# Mutating a minibinder against a Streptomyces DUF5133 protein

The target was a DUF5133 domain-containing protein from an unclassified Streptomyces.

Target sequence: MLMPRPATLQLLIDRYDQLRALESAGAMTSEERRQLEDSAYTLCVSTGTRNIADALRVASCHCGTSTRQMTTAA

Starting binder: DDFEELFLKALENGSASKNNFIETLQGLLKELKMAKKLLKKSGGKDKRILERVQRIKRAGKFQKIMFKEARDDFSEDNKKEIREIFKEFDKLN

All structures and effects described here were computed, and no binding was measured.

## F7->L

F7->L had an essentially neutral predicted effect, so the starting design remained the baseline. In the binder's first helix, F7 had rested against target V45, whereas leucine met target C61. One hydrophobic contact apparently substituted for another.

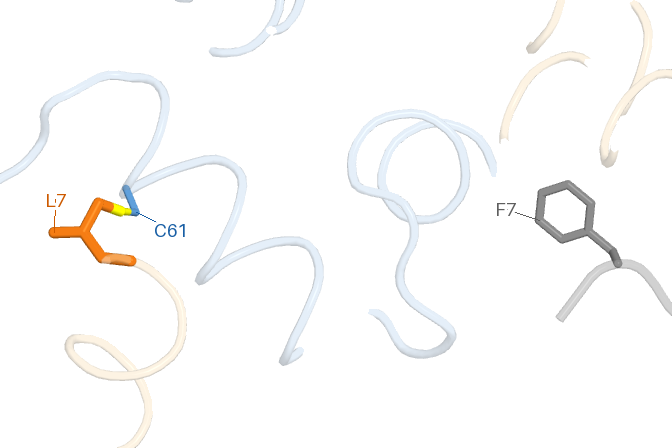
F7->L near target C61, with the old binder laid onto the new pose; old side chains are gray, new ones orange and target residues blue. Only one of the repeated predictions is pictured each time, with dashes for its possible hydrogen bonds; the discussion ignores those that don't recur across predictions.

## I56->L

The predicted effect of I56->L was positive, and this mutant became the baseline. Both side chains packed against target Y41 from helix 3, but leucine branches farther from the backbone and generally suits helices better, which may have helped. Binder R58 also gained a salt bridge to target E31, while the binder's own E31 lost its hydrogen bond to Y41 and binder A59 lost contact with target T42.

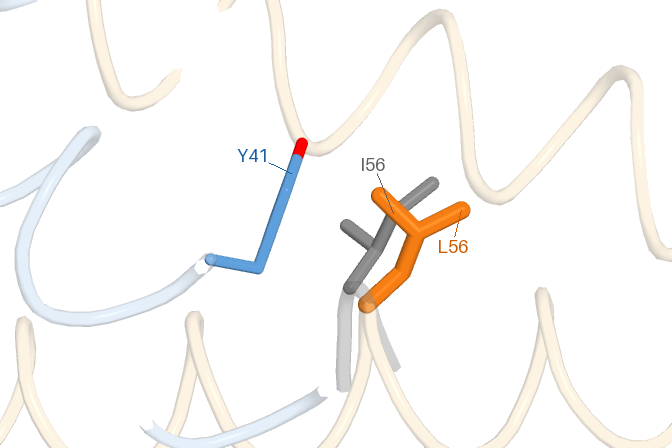
I56->L beside target Y41.

## N20->I/A59->M

For N20->I/A59->M, the predicted effect was strongly negative, and the binder could no longer be placed reliably. N20, in helix 2, had made no consistent target contact, while A59 in helix 3 had lain against target Y41. Methionine may have been too bulky there, though neither mutation was tested alone.

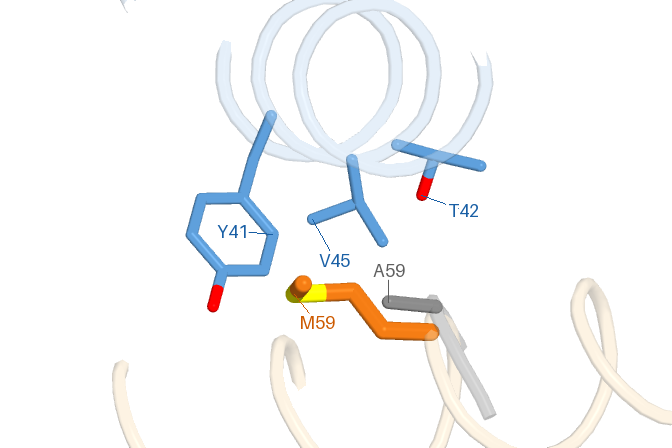
A59->M laid onto the earlier pose, with target Y41, T42 and V45.

## Q63->F

Q63->F produced a large negative predicted effect and left the binding mode uncertain. The helix 3 glutamine had hydrogen-bonded to target S46. A phenyl ring cannot make that bond, although this alone need not explain so large a change.

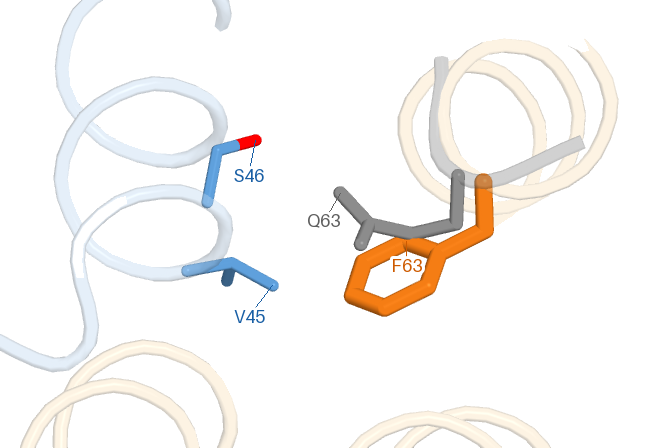
Q63->F laid onto the earlier pose, with target V45 and S46.

## N20->D/R58->L

The prediction for N20->D/R58->L was strongly negative, with no dependable placement. Binder N20 had no regular partner, but R58 in helix 3 had formed salt bridges with target E31 and D38. Leucine could not keep these and may have offered too little packing in return. The new aspartate could also have been responsible.

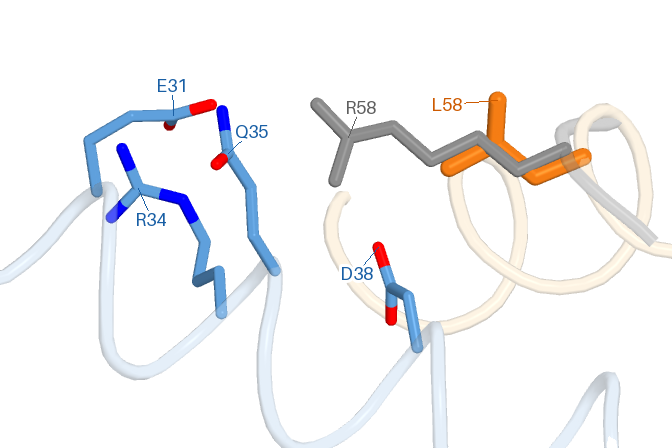
R58->L laid onto the earlier pose, with target E31, R34, Q35 and D38.

## M66->T

M66->T had a sharply negative predicted effect, and no clear complex emerged. From helix 3, the flexible methionine had nestled against L2, M3 and P4 in the target's N-terminal loop. The shorter threonine may have been unable to hold that loop in this baseline.

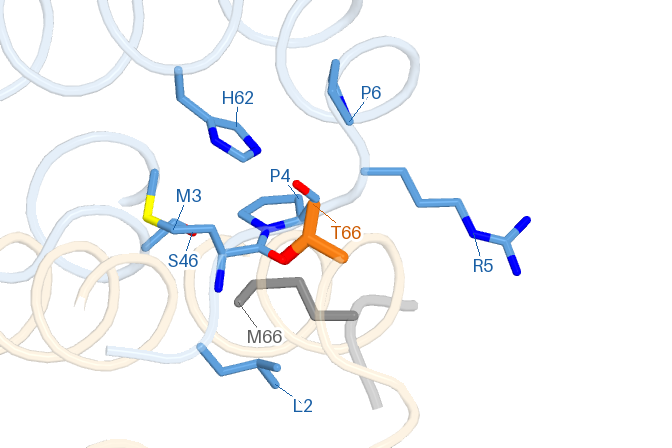
M66->T laid onto the earlier pose, with target L2 through P6, S46 and H62.

## R58->F

With R58->F the predicted effect was positive, and the mutation was carried forward. Phenylalanine gave up the salt bridges to target E31 and D38, kept packing against D38, and reached target L12 and T42. Covering nonpolar surface was plausibly worth more than exposed ion pairs, which compete with water. The gain came even though binder E51 lost its salt bridge to target R34 and sat near the similarly charged target E37.

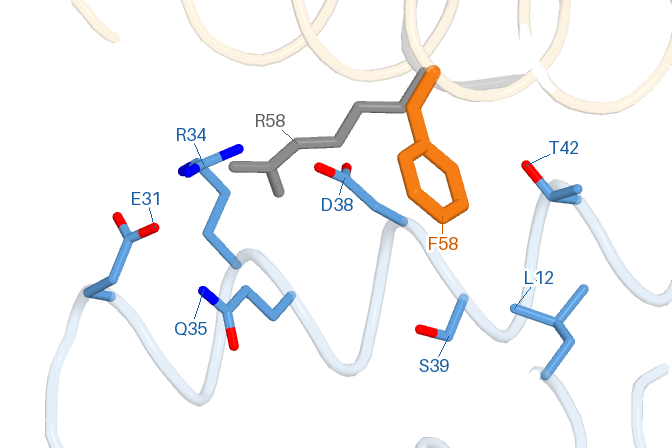
R58->F among target L12, E31, R34, Q35, D38, S39 and T42.

## E51->L/I65->V

E51->L/I65->V was strongly negative in the prediction, leaving the binder's position unresolved. In helix 3, E51 had paired with target R33 and leaned on R34, while I65 only grazed target T8. Leucine removed the repulsion from target E37 but put a nonpolar group among charges. That mismatch is a plausible cause, though it cannot be separated from the valine's effect.

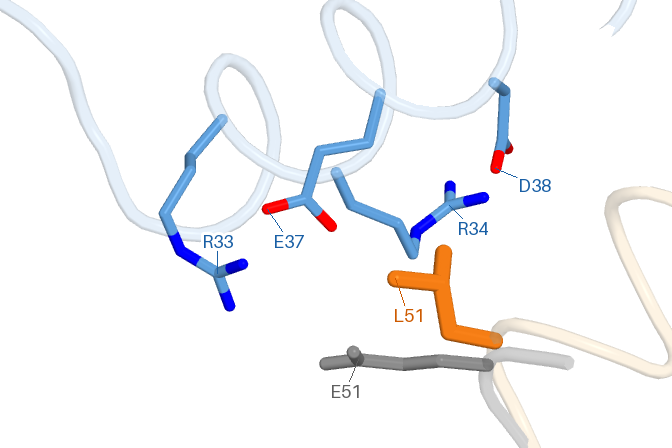
E51->L laid onto the earlier pose, with target R33, R34, E37 and D38.

## L56->G

A large negative predicted effect followed L56->G, and the docking became unreliable. Glycine left no side chain to meet target Y41, and it also tends to destabilize helices. Since isoleucine and leucine had both supported a complex, this position seemed to need hydrophobic bulk.

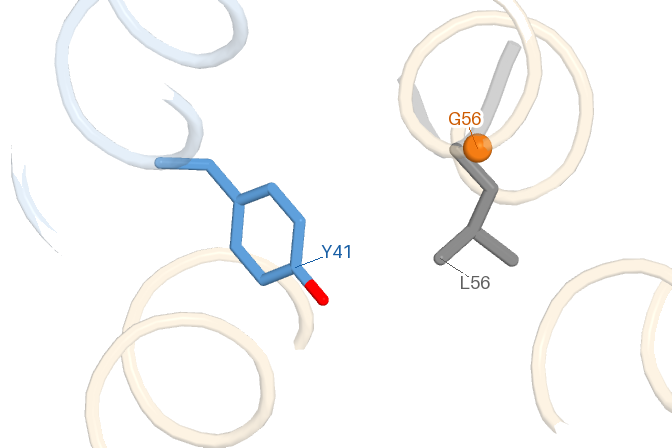
L56->G laid onto the earlier pose, with target Y41.

## M66->T

On the baseline containing F58, the predicted effect of M66->T was again strongly negative. Methionine had touched target S46 as well as L2, M3 and P4, and threonine yielded no trustworthy arrangement. The new ring at binder position 58 evidently did not compensate.

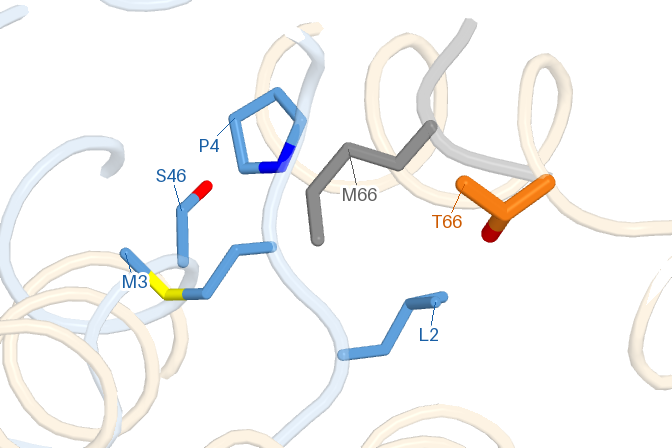
M66->T laid onto the earlier pose, with target L2, M3, P4 and S46.

## L28->H/E69->R

L28->H/E69->R had a strongly negative predicted effect, with no well-defined complex. L28 in helix 2 had packed against target Y41, and E69 in helix 3 had hydrogen-bonded to target T8 and the backbone of R5. Histidine made a hydrophobic contact more polar, while arginine replaced a hydrogen-bond acceptor with a positively charged donor beside R5. Either could have done the damage.

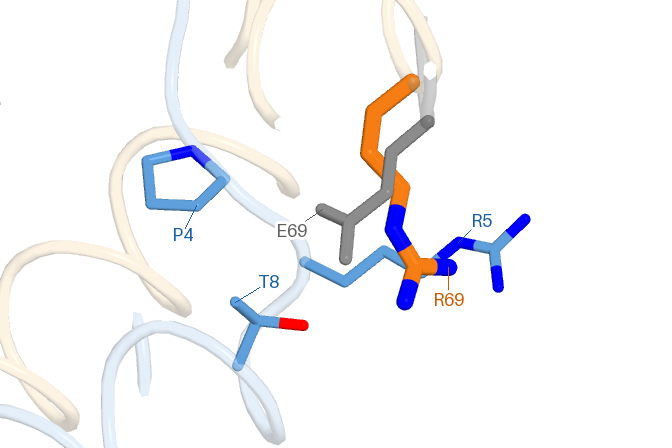
E69->R laid onto the earlier pose, with target P4, R5 and T8.

## Q63->F

Made on the F58 baseline, Q63->F had a roughly neutral predicted effect and was not kept. The ring traded glutamine's hydrogen bond to target S46 for packing against V45 and S46. That bond was therefore dispensable here. Perhaps F58 anchored the helix well enough to accommodate a mutation that had earlier disrupted the model.

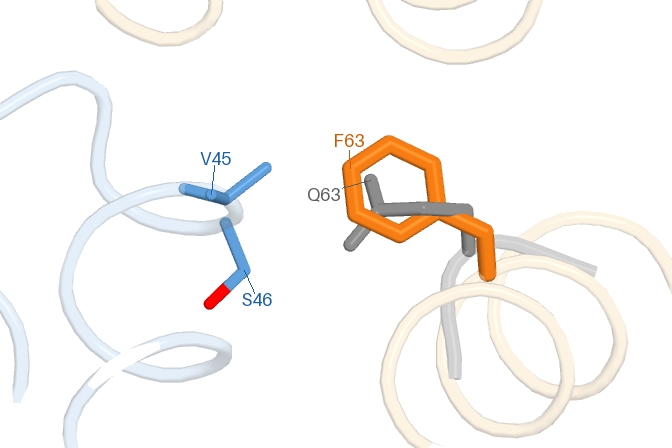
Q63->F beside target V45 and S46.

## A70->N

The predicted effect of A70->N was large and negative, and the binder found no convincing position. Alanine, late in helix 3, had just brushed target L2. Asparagine is larger, polar and less suited to helices, but that faint contact did not explain the size of the loss.

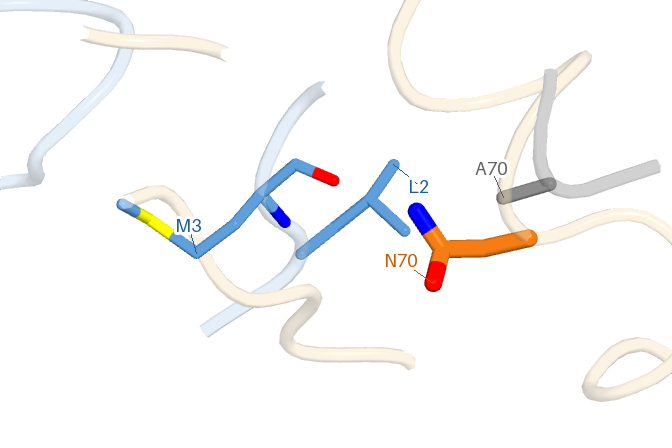
A70->N laid onto the earlier pose, with target L2 and M3.

## Q54->W/E69->D

Q54->W/E69->D gave a strongly negative prediction and an uncertain binding mode. Binder Q54 had hydrogen-bonded to target R34 from helix 3, a role the bulky tryptophan was unlikely to fill. Aspartate kept the charge at position 69 but, being a carbon shorter, may have failed to reach target R5 and T8. Their separate effects remained unknown.

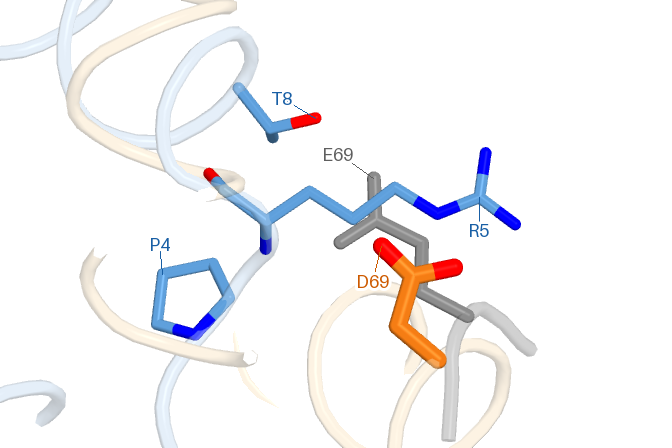
E69->D laid onto the earlier pose, with target P4, R5 and T8.

## D1->G

D1->G had a positive predicted effect and joined the baseline. Neither residue at the binder's N-terminus made lasting contact with the target, yet the binder shifted its pose. The contacts did not account for the improvement.

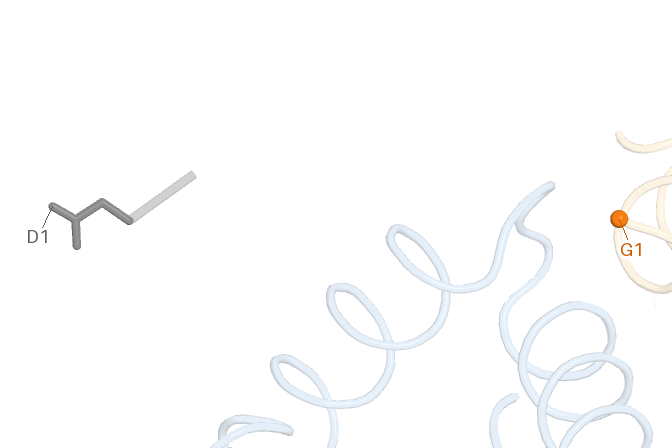
D1->G, with the old binder laid onto the new pose and no target residue close enough to draw.

## M66->T/A70->N

For M66->T/A70->N, the predicted effect was strongly positive, and both mutations were retained. Threonine preserved the packing against target L2, M3 and P4. Asparagine, one helical turn along, packed against L2 and hydrogen-bonded to the backbone of M3. Binder F62 meanwhile exchanged its contact with target S46 for one with L9.

Each mutation had been strongly negative alone. The smaller threonine may have made room for asparagine to reach the loop's exposed backbone. However, neither was tested singly after D1->G, so the shifted pose may also have mattered.

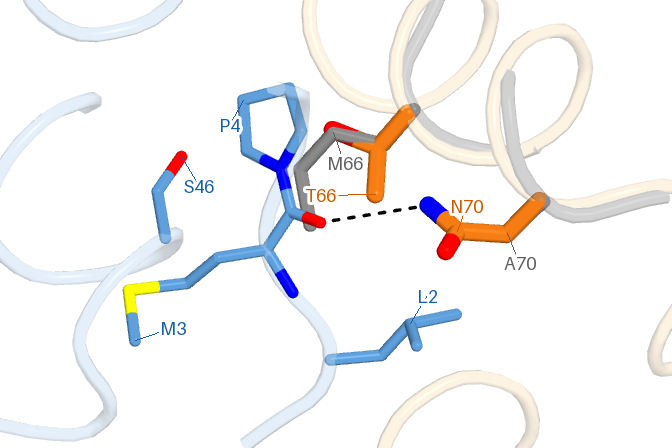
M66->T/A70->N with target L2, M3, P4 and S46.

## E69->H

The predicted effect of E69->H was strongly negative, so the baseline stood. Histidine still touched target R5, with a backbone hydrogen bond, and still hydrogen-bonded to T8. However, its packing against T8 disappeared, the pose moved, and binder E51 lost contact with target R34. Glutamate's negative charge and flexibility probably suited this site near the start of a target helix better.

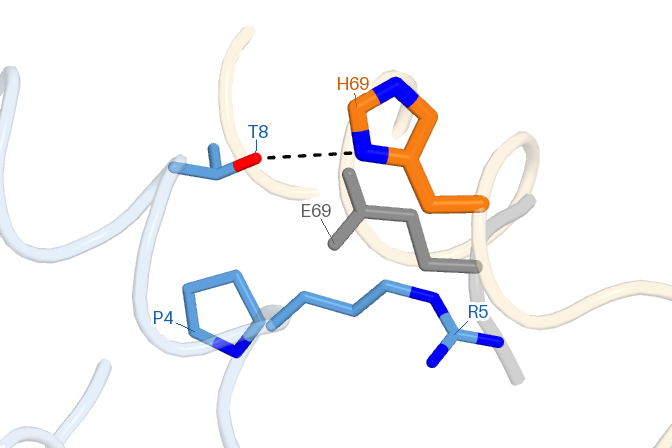
E69->H beside target P4, R5 and T8.

## What the target wants from a binder

The best design carried D1->G/I56->L/R58->F/M66->T/A70->N. Its predicted improvement over the start was large, and its interface was modelled with confidence.

Final binder: GDFEELFLKALENGSASKNNFIETLQGLLKELKMAKKLLKKSGGKDKRILERVQRLKFAGKFQKITFKENRDDFSEDNKKEIREIFKEFDKLN

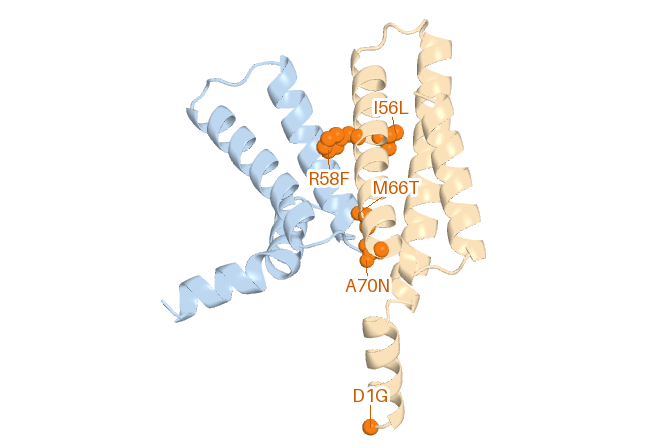
The final complex, with the target pale blue, the binder pale orange and side chains that differ from the start as orange spheres.

The predictions favored a hydrophobic center built mainly on binder helix 3. L56 and the small A59, joined by L28 from helix 2, met target Y41, while the aromatic F58 and F62 covered target L12 and T42. At the charged edge, binder R55 paired with target E37 and D38, though it was never varied.

At the target's N-terminal loop, the models favored compact packing and backbone hydrogen bonds: binder T66 together with N70 against L2 through P4, and E69 at R5 and T8. Binder S17, F21, T24 and F74 added packing around target M1 and L2.

The predictions argued against glycine at binder position 56, histidine at 69, and introducing T66 or N70 alone, at least on the baselines tested. Bulk at 59, histidine at 28, arginine or aspartate at 69, and loss of polar side chains at 51 or 54 were also suspect, but appeared only in double mutants. Position 7 tolerated leucine, whereas phenylalanine at 63 was tolerated only once F58 was present.